Side-chain substitutions in a minibinder against a Bacillales cupin

The starting design is a 71-residue minibinder that lays three strands, a loop and part of a helix against the C-terminal region of a cupin type-2 domain-containing protein from Bacillales. Every structure here is predicted, and every statement about binding is inferred from those predictions without measurement.

Target sequence: MSTFLDVMGPRIQLLTELSENRDYSIMKAEVPPGVIVPVHSHGDRETFVVLSGELEAFTEDSWKAVKAGDTIDIPGNVKHAWRNSSNEIVTLLVVSTVRMGEFFNEIGRPVDTVPPGPPAPDVLQHFVEVAIAYGYWLGTPDDNASIGISLG

Starting design: MEENLTEEQKRLAKRAKDELEEAVKKYPNFDIYAVFHIGDRDEGEYYAYAIAYKNEDGEWEVHAFVRKIKR

Predicted complex (target, then binder):
């Protein structure tokens, strides 16, 4: 079966082909306990359906808890962040653009190849460069601190 | 490649580095995984960004880069 890719903390499994003839990509996501996805935005719309567990989602101006059965629909260019403050893995179904799937494919590393601990500097650099090339916005330390995120 | 940077490019890189160095001091509890992006406007041919992380000695390292916008 297709491998889960580590995408700087969360894990993504692509469920559909990434071809120019497709309108969207469908992915399964896992957010391990303690994982934080810092504030960011991108033109690609993302719709998340929580399959199991409870996740904290930040959109626009506030954090809210989302749990199994909840849908989070994030339009393009809306700032968002995630954190799993629970002690269990949160799983989600993700529907987005083919381009978002391509992004994850480009920065993702097979989970069983990722060493414990922080990403190496070259991995971090690669992630940032690809995100910039895709036109994504990554929040600064000030942006993340303003919404209560300490990257750690 | 940094040795061939114009003065404009050097200024952009320094700005990115200085801003991230300031942020690291302002948020001392941040971990080695802090990421900071500074992009320039598209009318220029270049962008600059910086990354910050804690090295094996537990000291912050901040590095800035300048890249040409590919078209």
């Amino acid at each position: 079966m297709s491998t889960f890719l580590d995408v700087m903390g969360p894990r993504i499994q692509l469920l559909t082909e990434l071809s120019e003839n497709r309108d969207y990509s469908i992915m399964k996501a896992e957010v391990p306990p303690g994982v934080i996805v810092p504030v960011h935005s991108h033109g690609d719309r993302e719709t998340f359906v929580v399959l199991s567990g409870e996740l904290e989602a930040f959109t626009e101006d506030s954090w809210k808890a989302v749990k199994a059965g909840d849908t989070i629909d994030i339009p393009g260019n809306v700032k968002h962040a995630w954190r799993n403050s629970s002690n269990e893995i949160v799983t989600l179904l993700v529907v987005s653009t083919v381009r978002m799937g391509e992004f994850f494919n480009e920065i993702g590393r097979p989970v069983d190849t990722v060493p414990p601990g922080p990403p190496a500097p070259d991995v971090l650099q690669h992630f940032v460069e690809v995100a910039i090339a895709y036109g994504y916005w990554l929040g600064t330390p000030d942006d993340n601190a303003s919404i209560g995120i300490s990257l750690g | 490649m940094e040795e061939n940077l114009t003065e404009e490019q050097k200024r952009l890189a320094k700005r990115a580095k200085d801003e991230l160095e300031e942020a690291v001091k302002k948020y001392p509890n941040f971990d080695i995984y802090a990421v900071f992006h500074i992009g320039d406007r598209d009318e220029g041919e270049y962008y600059a960004y910086a990354i910050a992380y804690k090295n094996e000695d537990g000291e912050w390292e901040v590095h800035a880069f300048v890249r040409k916008i590919k078209r």

The binder's strands cover the target helix running from Pro121 to Ile132, where binder Tyr49 hydrogen-bonds to Gln125 and Glu129. The binder's first helix and the following loop gather around target Pro141. Throughout, residues numbered above 100 belong to the target and the rest to the binder. Each design is made from, and compared with, the best so far, called the baseline.

With histidine in place of Asp31 and threonine in place of both Ala34 and Ile51, the first design scores below the baseline and has no reliable pose. Asp31 and Ala34 contribute little contact, whereas Ile51, on the second strand, rests on target Leu124 and Gln125. A smaller, polar threonine may cover that leucine less well.

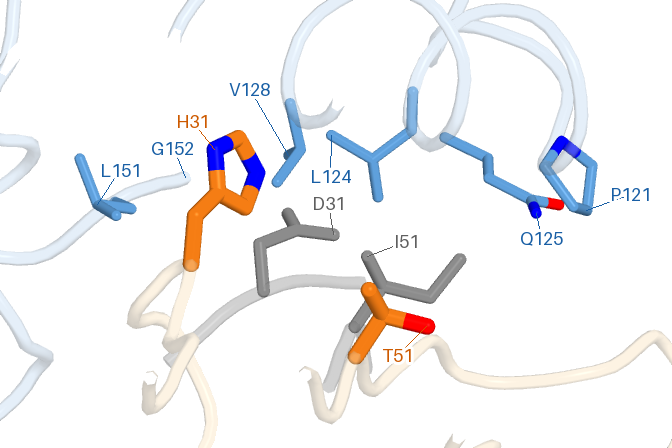
Thr51 and His31 are overlaid on the earlier pose near target Leu124, Gln125 and Leu151, with old side chains gray, new ones orange and target residues blue. Here and below, any dashes link polar atoms that lie close in one sampled model; a bond that most other predictions lack is treated as absent in the text.

Serine in place of Asp31, with glutamine in place of both Phe36 and Ile51, comes out far behind in the prediction. The binder's placement is uncertain. Phe36 originally meets target Thr140, so two hydrophobic contact residues turn polar together, which plausibly makes their burial less favorable.

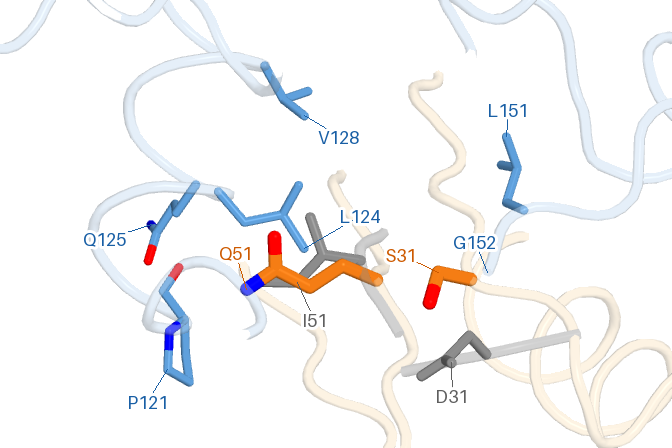
Gln51 and Ser31 are overlaid on the earlier pose near target Leu124, Gln125 and Leu151.

The next design has arginine in place of Tyr27, methionine in place of Phe30 and asparagine in place of Tyr49, and scores far below the baseline. No dependable complex emerges. The loop gives up two rings beside target Pro141, and asparagine is probably too short to reproduce both hydrogen bonds of Tyr49.

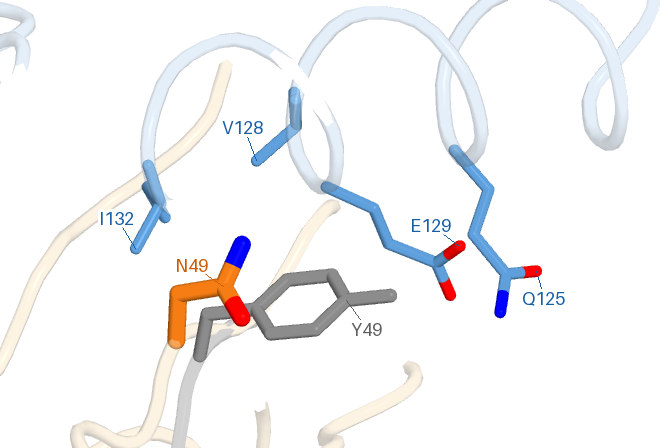
Asparagine in place of Tyr49 is shown with target Gln125, Val128, Glu129 and Ile132.

Histidine in place of Val35, valine in place of Tyr47 and methionine in place of Tyr49 leave the design far behind, its pose unresolved. The original residues together cover the target helix from Leu124 to Ile132. Methionine remains hydrophobic but lacks the ring and hydroxyl that seem to suit this partly polar surface.

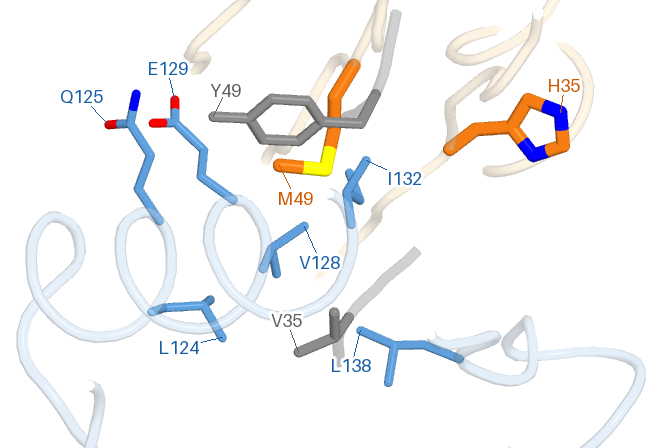
Met49 and His35 are overlaid on the earlier pose beside target Leu124, Val128 and Glu129.

With leucine in place of Val35, tyrosine in place of Phe36 and tryptophan in place of Tyr53, the design scores about level and is not retained. Leu35 leaves target Leu124 and Val128 and only grazes Thr140 and Pro141. Tyr36 has no lasting contact, while Trp53 still meets Pro121. The original contacts at 35 and 36 therefore appear dispensable in this combination.

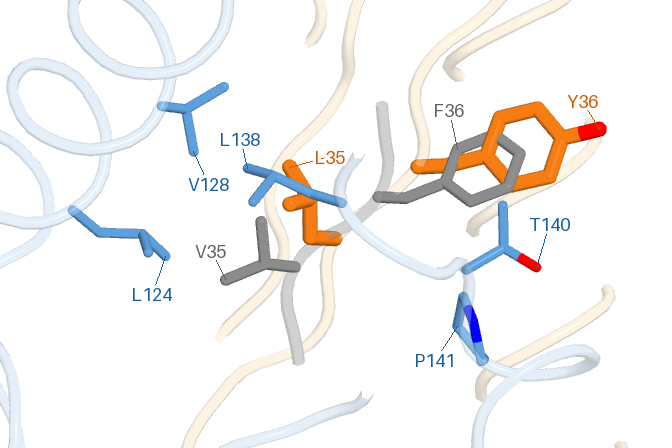
Leu35 and Tyr36 appear with target Leu124, Val128, Thr140 and Pro141.

Tryptophan in place of Phe30, isoleucine in place of Val35 and serine in place of Phe65 come out behind. The first two substitutions stay hydrophobic, while serine removes the third-strand ring lying against target Gln125. That loss may matter, but without a trustworthy pose the cause remains open.

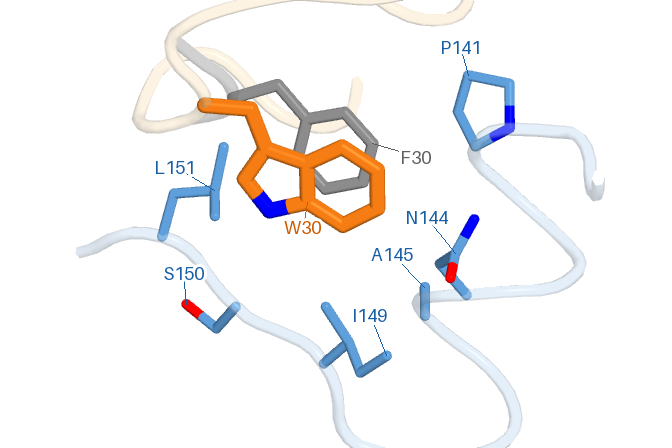
Tryptophan in place of Phe30 is shown with target Pro141, Ala145, Ser150 and Leu151.

A design carrying valine in place of both Phe30 and Ile51, and glutamine in place of Tyr49, scores far below the baseline. It finds no clear position on the target. Side chains shrink opposite both Pro141 and the Gln125 helix, and although glutamine can form hydrogen bonds, it probably cannot cover Val128 and Ile132 as tyrosine does.

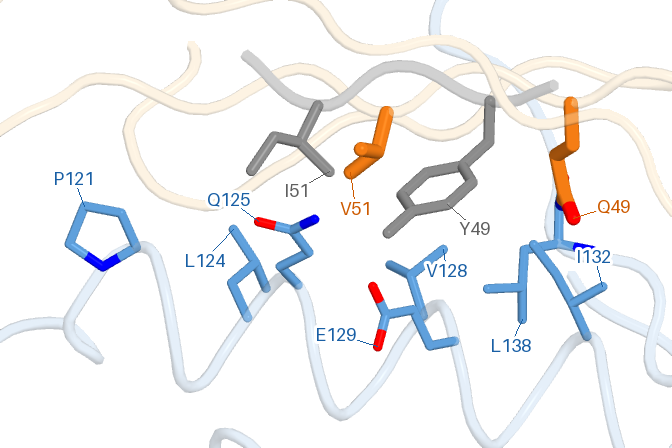
Gln49 and Val51 appear with target Leu124, Gln125, Val128 and Glu129.

Leucine in place of Tyr33, isoleucine in place of Val35 and serine in place of Phe65 put the design far behind, with no settled pose. In the baseline, Tyr33 lies against target Pro118 and Pro119. Aromatic rings pair well with proline, and losing this one may compound the loss of Phe65 from Gln125.

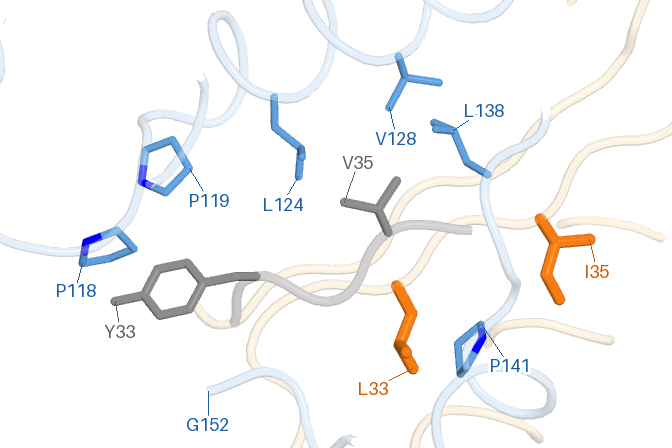
Ile35 and Leu33 are overlaid on the earlier pose near target Pro118, Pro119, Leu124 and Val128.

With phenylalanine in place of Tyr33 and leucine in place of both Phe36 and Tyr53, the prediction is essentially unchanged, and the baseline stays. Phe33 trades the target prolines for Leu124, and Leu36 keeps Thr140. Leu53 reaches Pro119 and Leu124 as well as Pro121, which Ile51 now also touches. These hydrophobic exchanges seem to redistribute packing without improving it.

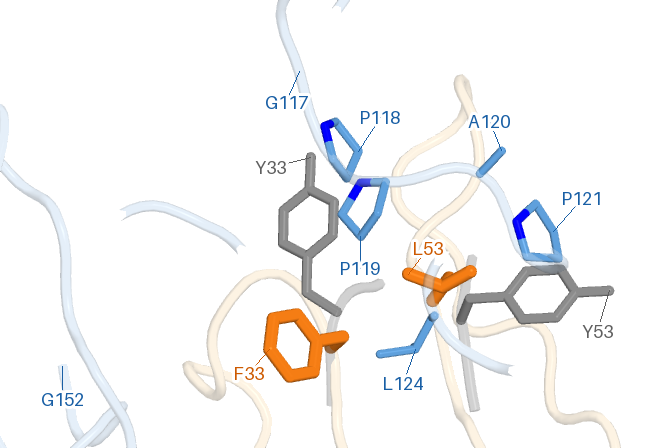
Phe33 and Leu53 appear with target Pro118, Pro119, Pro121 and Leu124.

Tyrosine in place of Leu20, phenylalanine in place of Tyr27 and glutamate in place of Tyr49 score far below the baseline. The pose is uncertain, but the old contacts suggest several costs. Position 20 grows bulkier beside target Pro141, position 27 loses its hydroxyl near Asp142, and Glu49 would bring a negative charge toward Glu129.

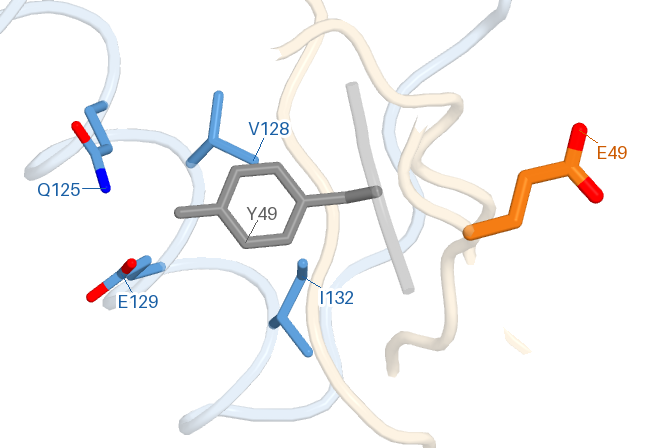
Glutamate in place of Tyr49 is overlaid on the earlier pose beside target Gln125 and Glu129.

Glutamate in place of Lys26, glycine in place of Tyr33 and tyrosine in place of Ile51 come out behind, with no reliable placement. Reversing the charge at 26 rules out its salt bridge with target Asp142. Glycine may also loosen the first strand, and tyrosine may crowd Leu124 and Gln125.

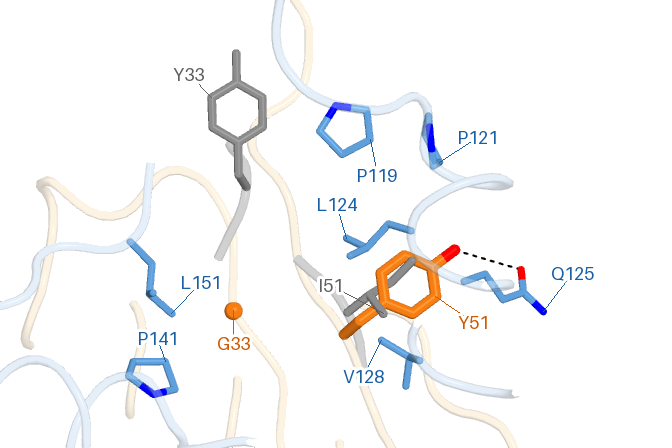
Tyr51 and Gly33 appear with target Pro119, Pro121, Leu124 and Gln125.

With glycine in place of Ala23, asparagine in place of Asp31 and methionine in place of Tyr33, the design scores far above the baseline. The binder shifts on the target. Whereas Asp31 has no stable partner, Asn31 meets target Pro118 and forms a backbone-to-backbone hydrogen bond with Leu151. Met33 settles against Pro141, which position 23 no longer touches. Binder Phe30 gains Leu151 and Ile32 gains Pro119 and Leu124, while Phe36 leaves Thr140 and His37 leaves Ile132. A closer fit between the loop and the target's tail probably explains the gain, although no single substitution can be credited. All three enter the new baseline.

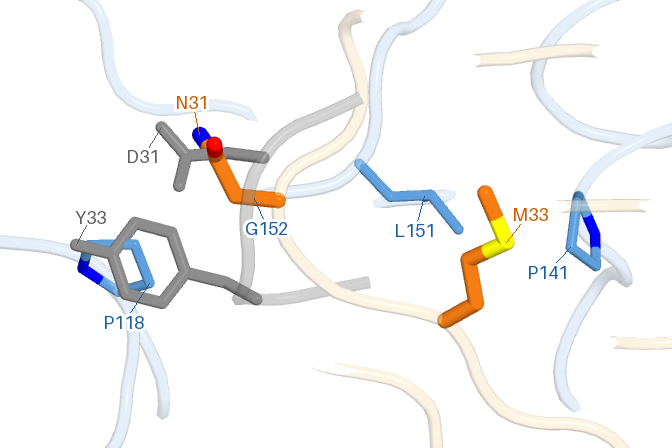
Met33 and Asn31 appear with target Pro118, Pro141 and Leu151, with the old binder overlaid on the new pose.

Tyrosine in place of Phe30, valine in place of Ile32 and phenylalanine in place of Ile51 fall far behind this baseline. Val32 keeps target Leu124 but loses Pro119, Leu151 and Gly152, and binder Leu20 parts from Pro141. Tyr30 gains a hydrogen bond to the Ile149 backbone, and Phe51 adds Pro121 and Gln125. These additions may not repay the loss of Ile32 as a hydrophobic bridge between the target's helix and tail.

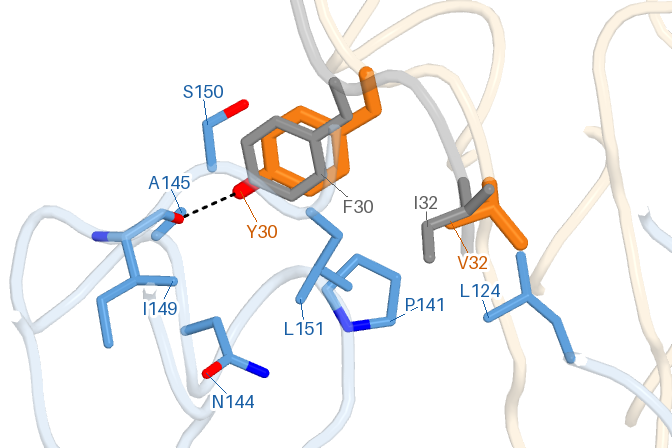
Tyr30 and Val32 appear with target Leu124, Pro141, Ile149 and Leu151.

Aspartate in place of both Asn29 and Phe30, with proline in place of Phe36, scores below the baseline. Position 29 loses its hydrogen bond to target Ser150. Asp30 bonds to Ser150 and the Leu151 backbone but gives up Pro141 and Ile149, suggesting that polar bonds compensate poorly for the ring. Pro36 preserves contact with Ile132 and Leu138, though proline may strain the strand.

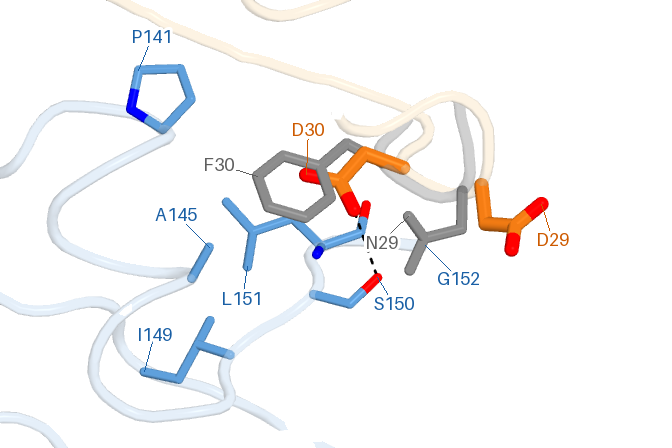
Asp30 and Asp29 appear with target Pro141, Ile149, Ser150 and Leu151.

A design with asparagine in place of Tyr49, isoleucine in place of Tyr53 and lysine in place of Arg67 comes out far behind and cannot be placed with confidence. In the baseline, Tyr53 rests on target Pro121, while Tyr49 and Arg67 hold Glu129 by a hydrogen bond and a salt bridge. The grip on this helix probably suffers, as with earlier replacements of Tyr49.

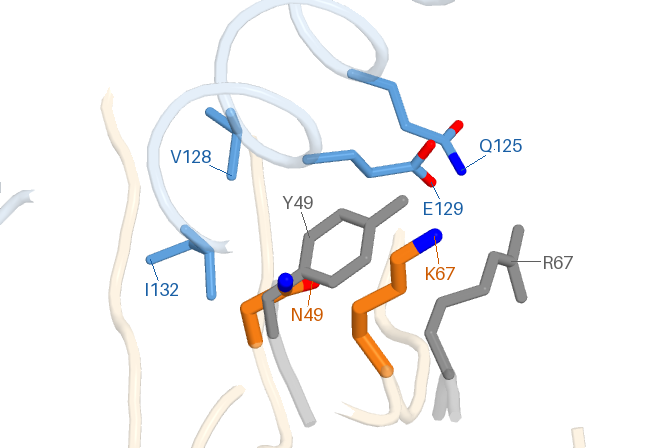
Asn49 and Lys67 appear with target Gln125, Val128, Glu129 and Ile132.

Tryptophan in place of Phe30, valine in place of Ala34 and arginine in place of His63 come out ahead, and this design becomes the baseline. Trp30 keeps target Pro141, Ser150 and Leu151 and exchanges Ile149 for Ala145. Val34 sits against Leu124 and Val128, where alanine makes only glancing contacts, and Arg63 merely brushes Gln125. Binder Ile51 gains Pro121, while Tyr27 loses its packing against Asp142 but keeps the hydrogen bond. Fuller hydrophobic packing is a likely explanation, but Trp30 also occurs in an earlier design that scores below its baseline, so its own contribution is uncertain.

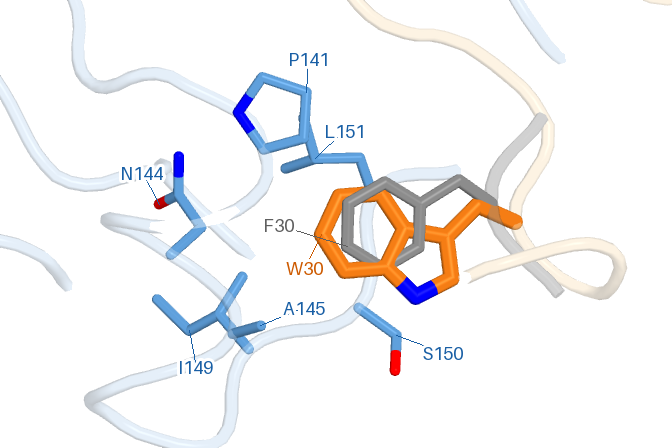
Tryptophan in place of Phe30 is shown with target Pro141, Ala145, Ile149 and Leu151.

With glutamate in place of His37, serine in place of Phe65 and lysine in place of Arg67, the design scores far below the baseline. Position 37 has no persistent contact before or after. Ser65 loses target Gln125, Lys67 touches Glu129 without a salt bridge, and Ile51 leaves Pro121. New contacts from Tyr49 to Ile132 and, by hydrogen bond, from Arg63 to Gln125 apparently fail to compensate.

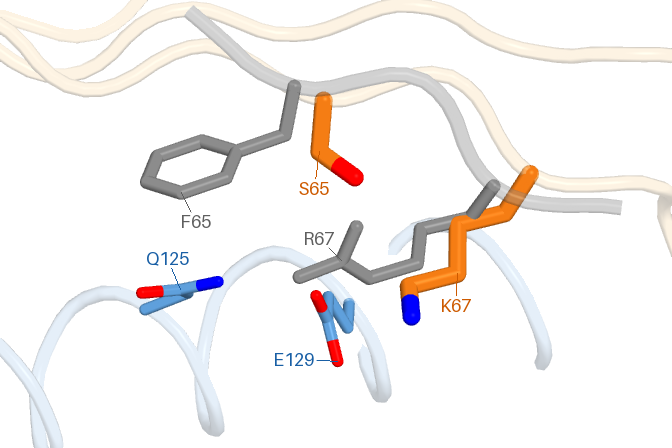
Lys67 and Ser65 appear with target Gln125 and Glu129.

Alanine in place of Phe36, glutamate in place of His37 and lysine in place of Arg67 score about level with the baseline, which is kept. Ala36 retains target Ile132 but loses Trp137 and Leu138, Glu37 stays uninvolved, and Tyr49 gains Ile132. The Glu129 salt bridge is again absent. Since the preceding design shares Glu37 and Lys67, its large drop probably reflects the loss of Phe65, unless Ala36 supplies some offsetting benefit here.

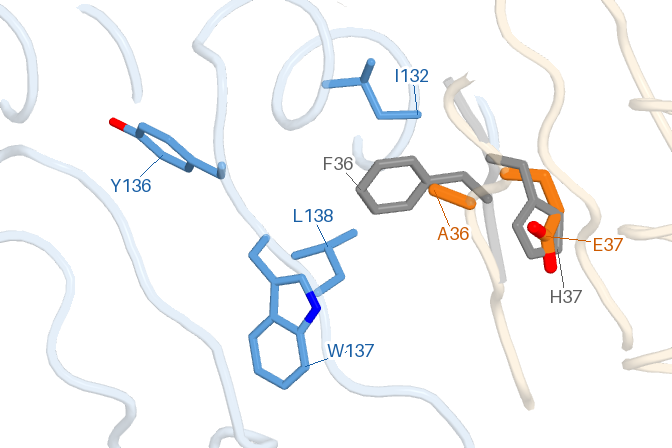
Ala36 and Glu37 appear with target Ile132, Tyr136, Trp137 and Leu138.

The best design overall carries Gly23, Trp30, Asn31, Met33, Val34 and Arg63. It scores far above the starting design, and its interface is predicted with confidence.

Final sequence: MEENLTEEQKRLAKRAKDELEEGVKKYPNWNIMVVFHIGDRDEGEYYAYAIAYKNEDGEWEVRAFVRKIKR

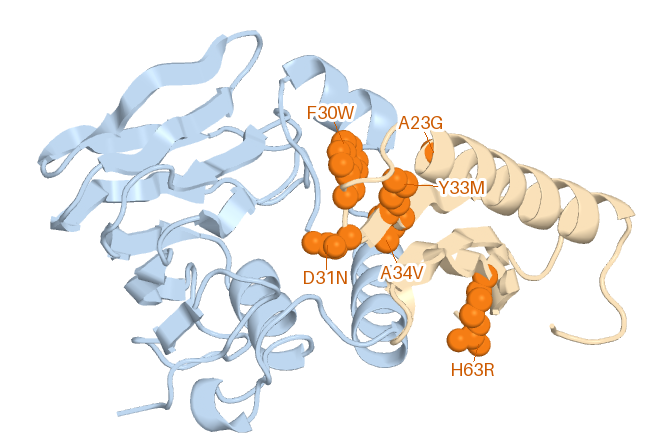
The whole final complex shows the target in pale blue and the binder in pale orange, with side chains that differ from the start as orange spheres.

The predictions favor a binder that covers the target's Pro121 to Ile132 helix while fitting a loop against Pro141 and the tail around Leu151. On the helix, they favor tyrosine at binder position 49, offering a ring for packing and a hydroxyl for Gln125 and Glu129. Every design lacking it falls far behind, though always alongside other substitutions. Phenylalanine at 65 over Gln125, branched hydrophobic residues at 34 and 51 against Leu124, and a sizeable hydrophobic residue at 53 on Pro121 complete this face.

Around the loop, the preferred combination is a large aromatic at 30, asparagine at 31 with its backbone bonded to Leu151, isoleucine at 32 and methionine at 33. Nearby, Leu20 rests on Pro141, and Lys26 and Tyr27 pair with Asp142. Positions 36 and 37 and the salt bridge from 67 appear more tolerant. The predictions disfavor combinations that replace Tyr49, strip the ring from 30 or 65, shorten Ile32, make position 51 polar or aromatic, or set an acidic side chain opposite Glu129 or Asp142.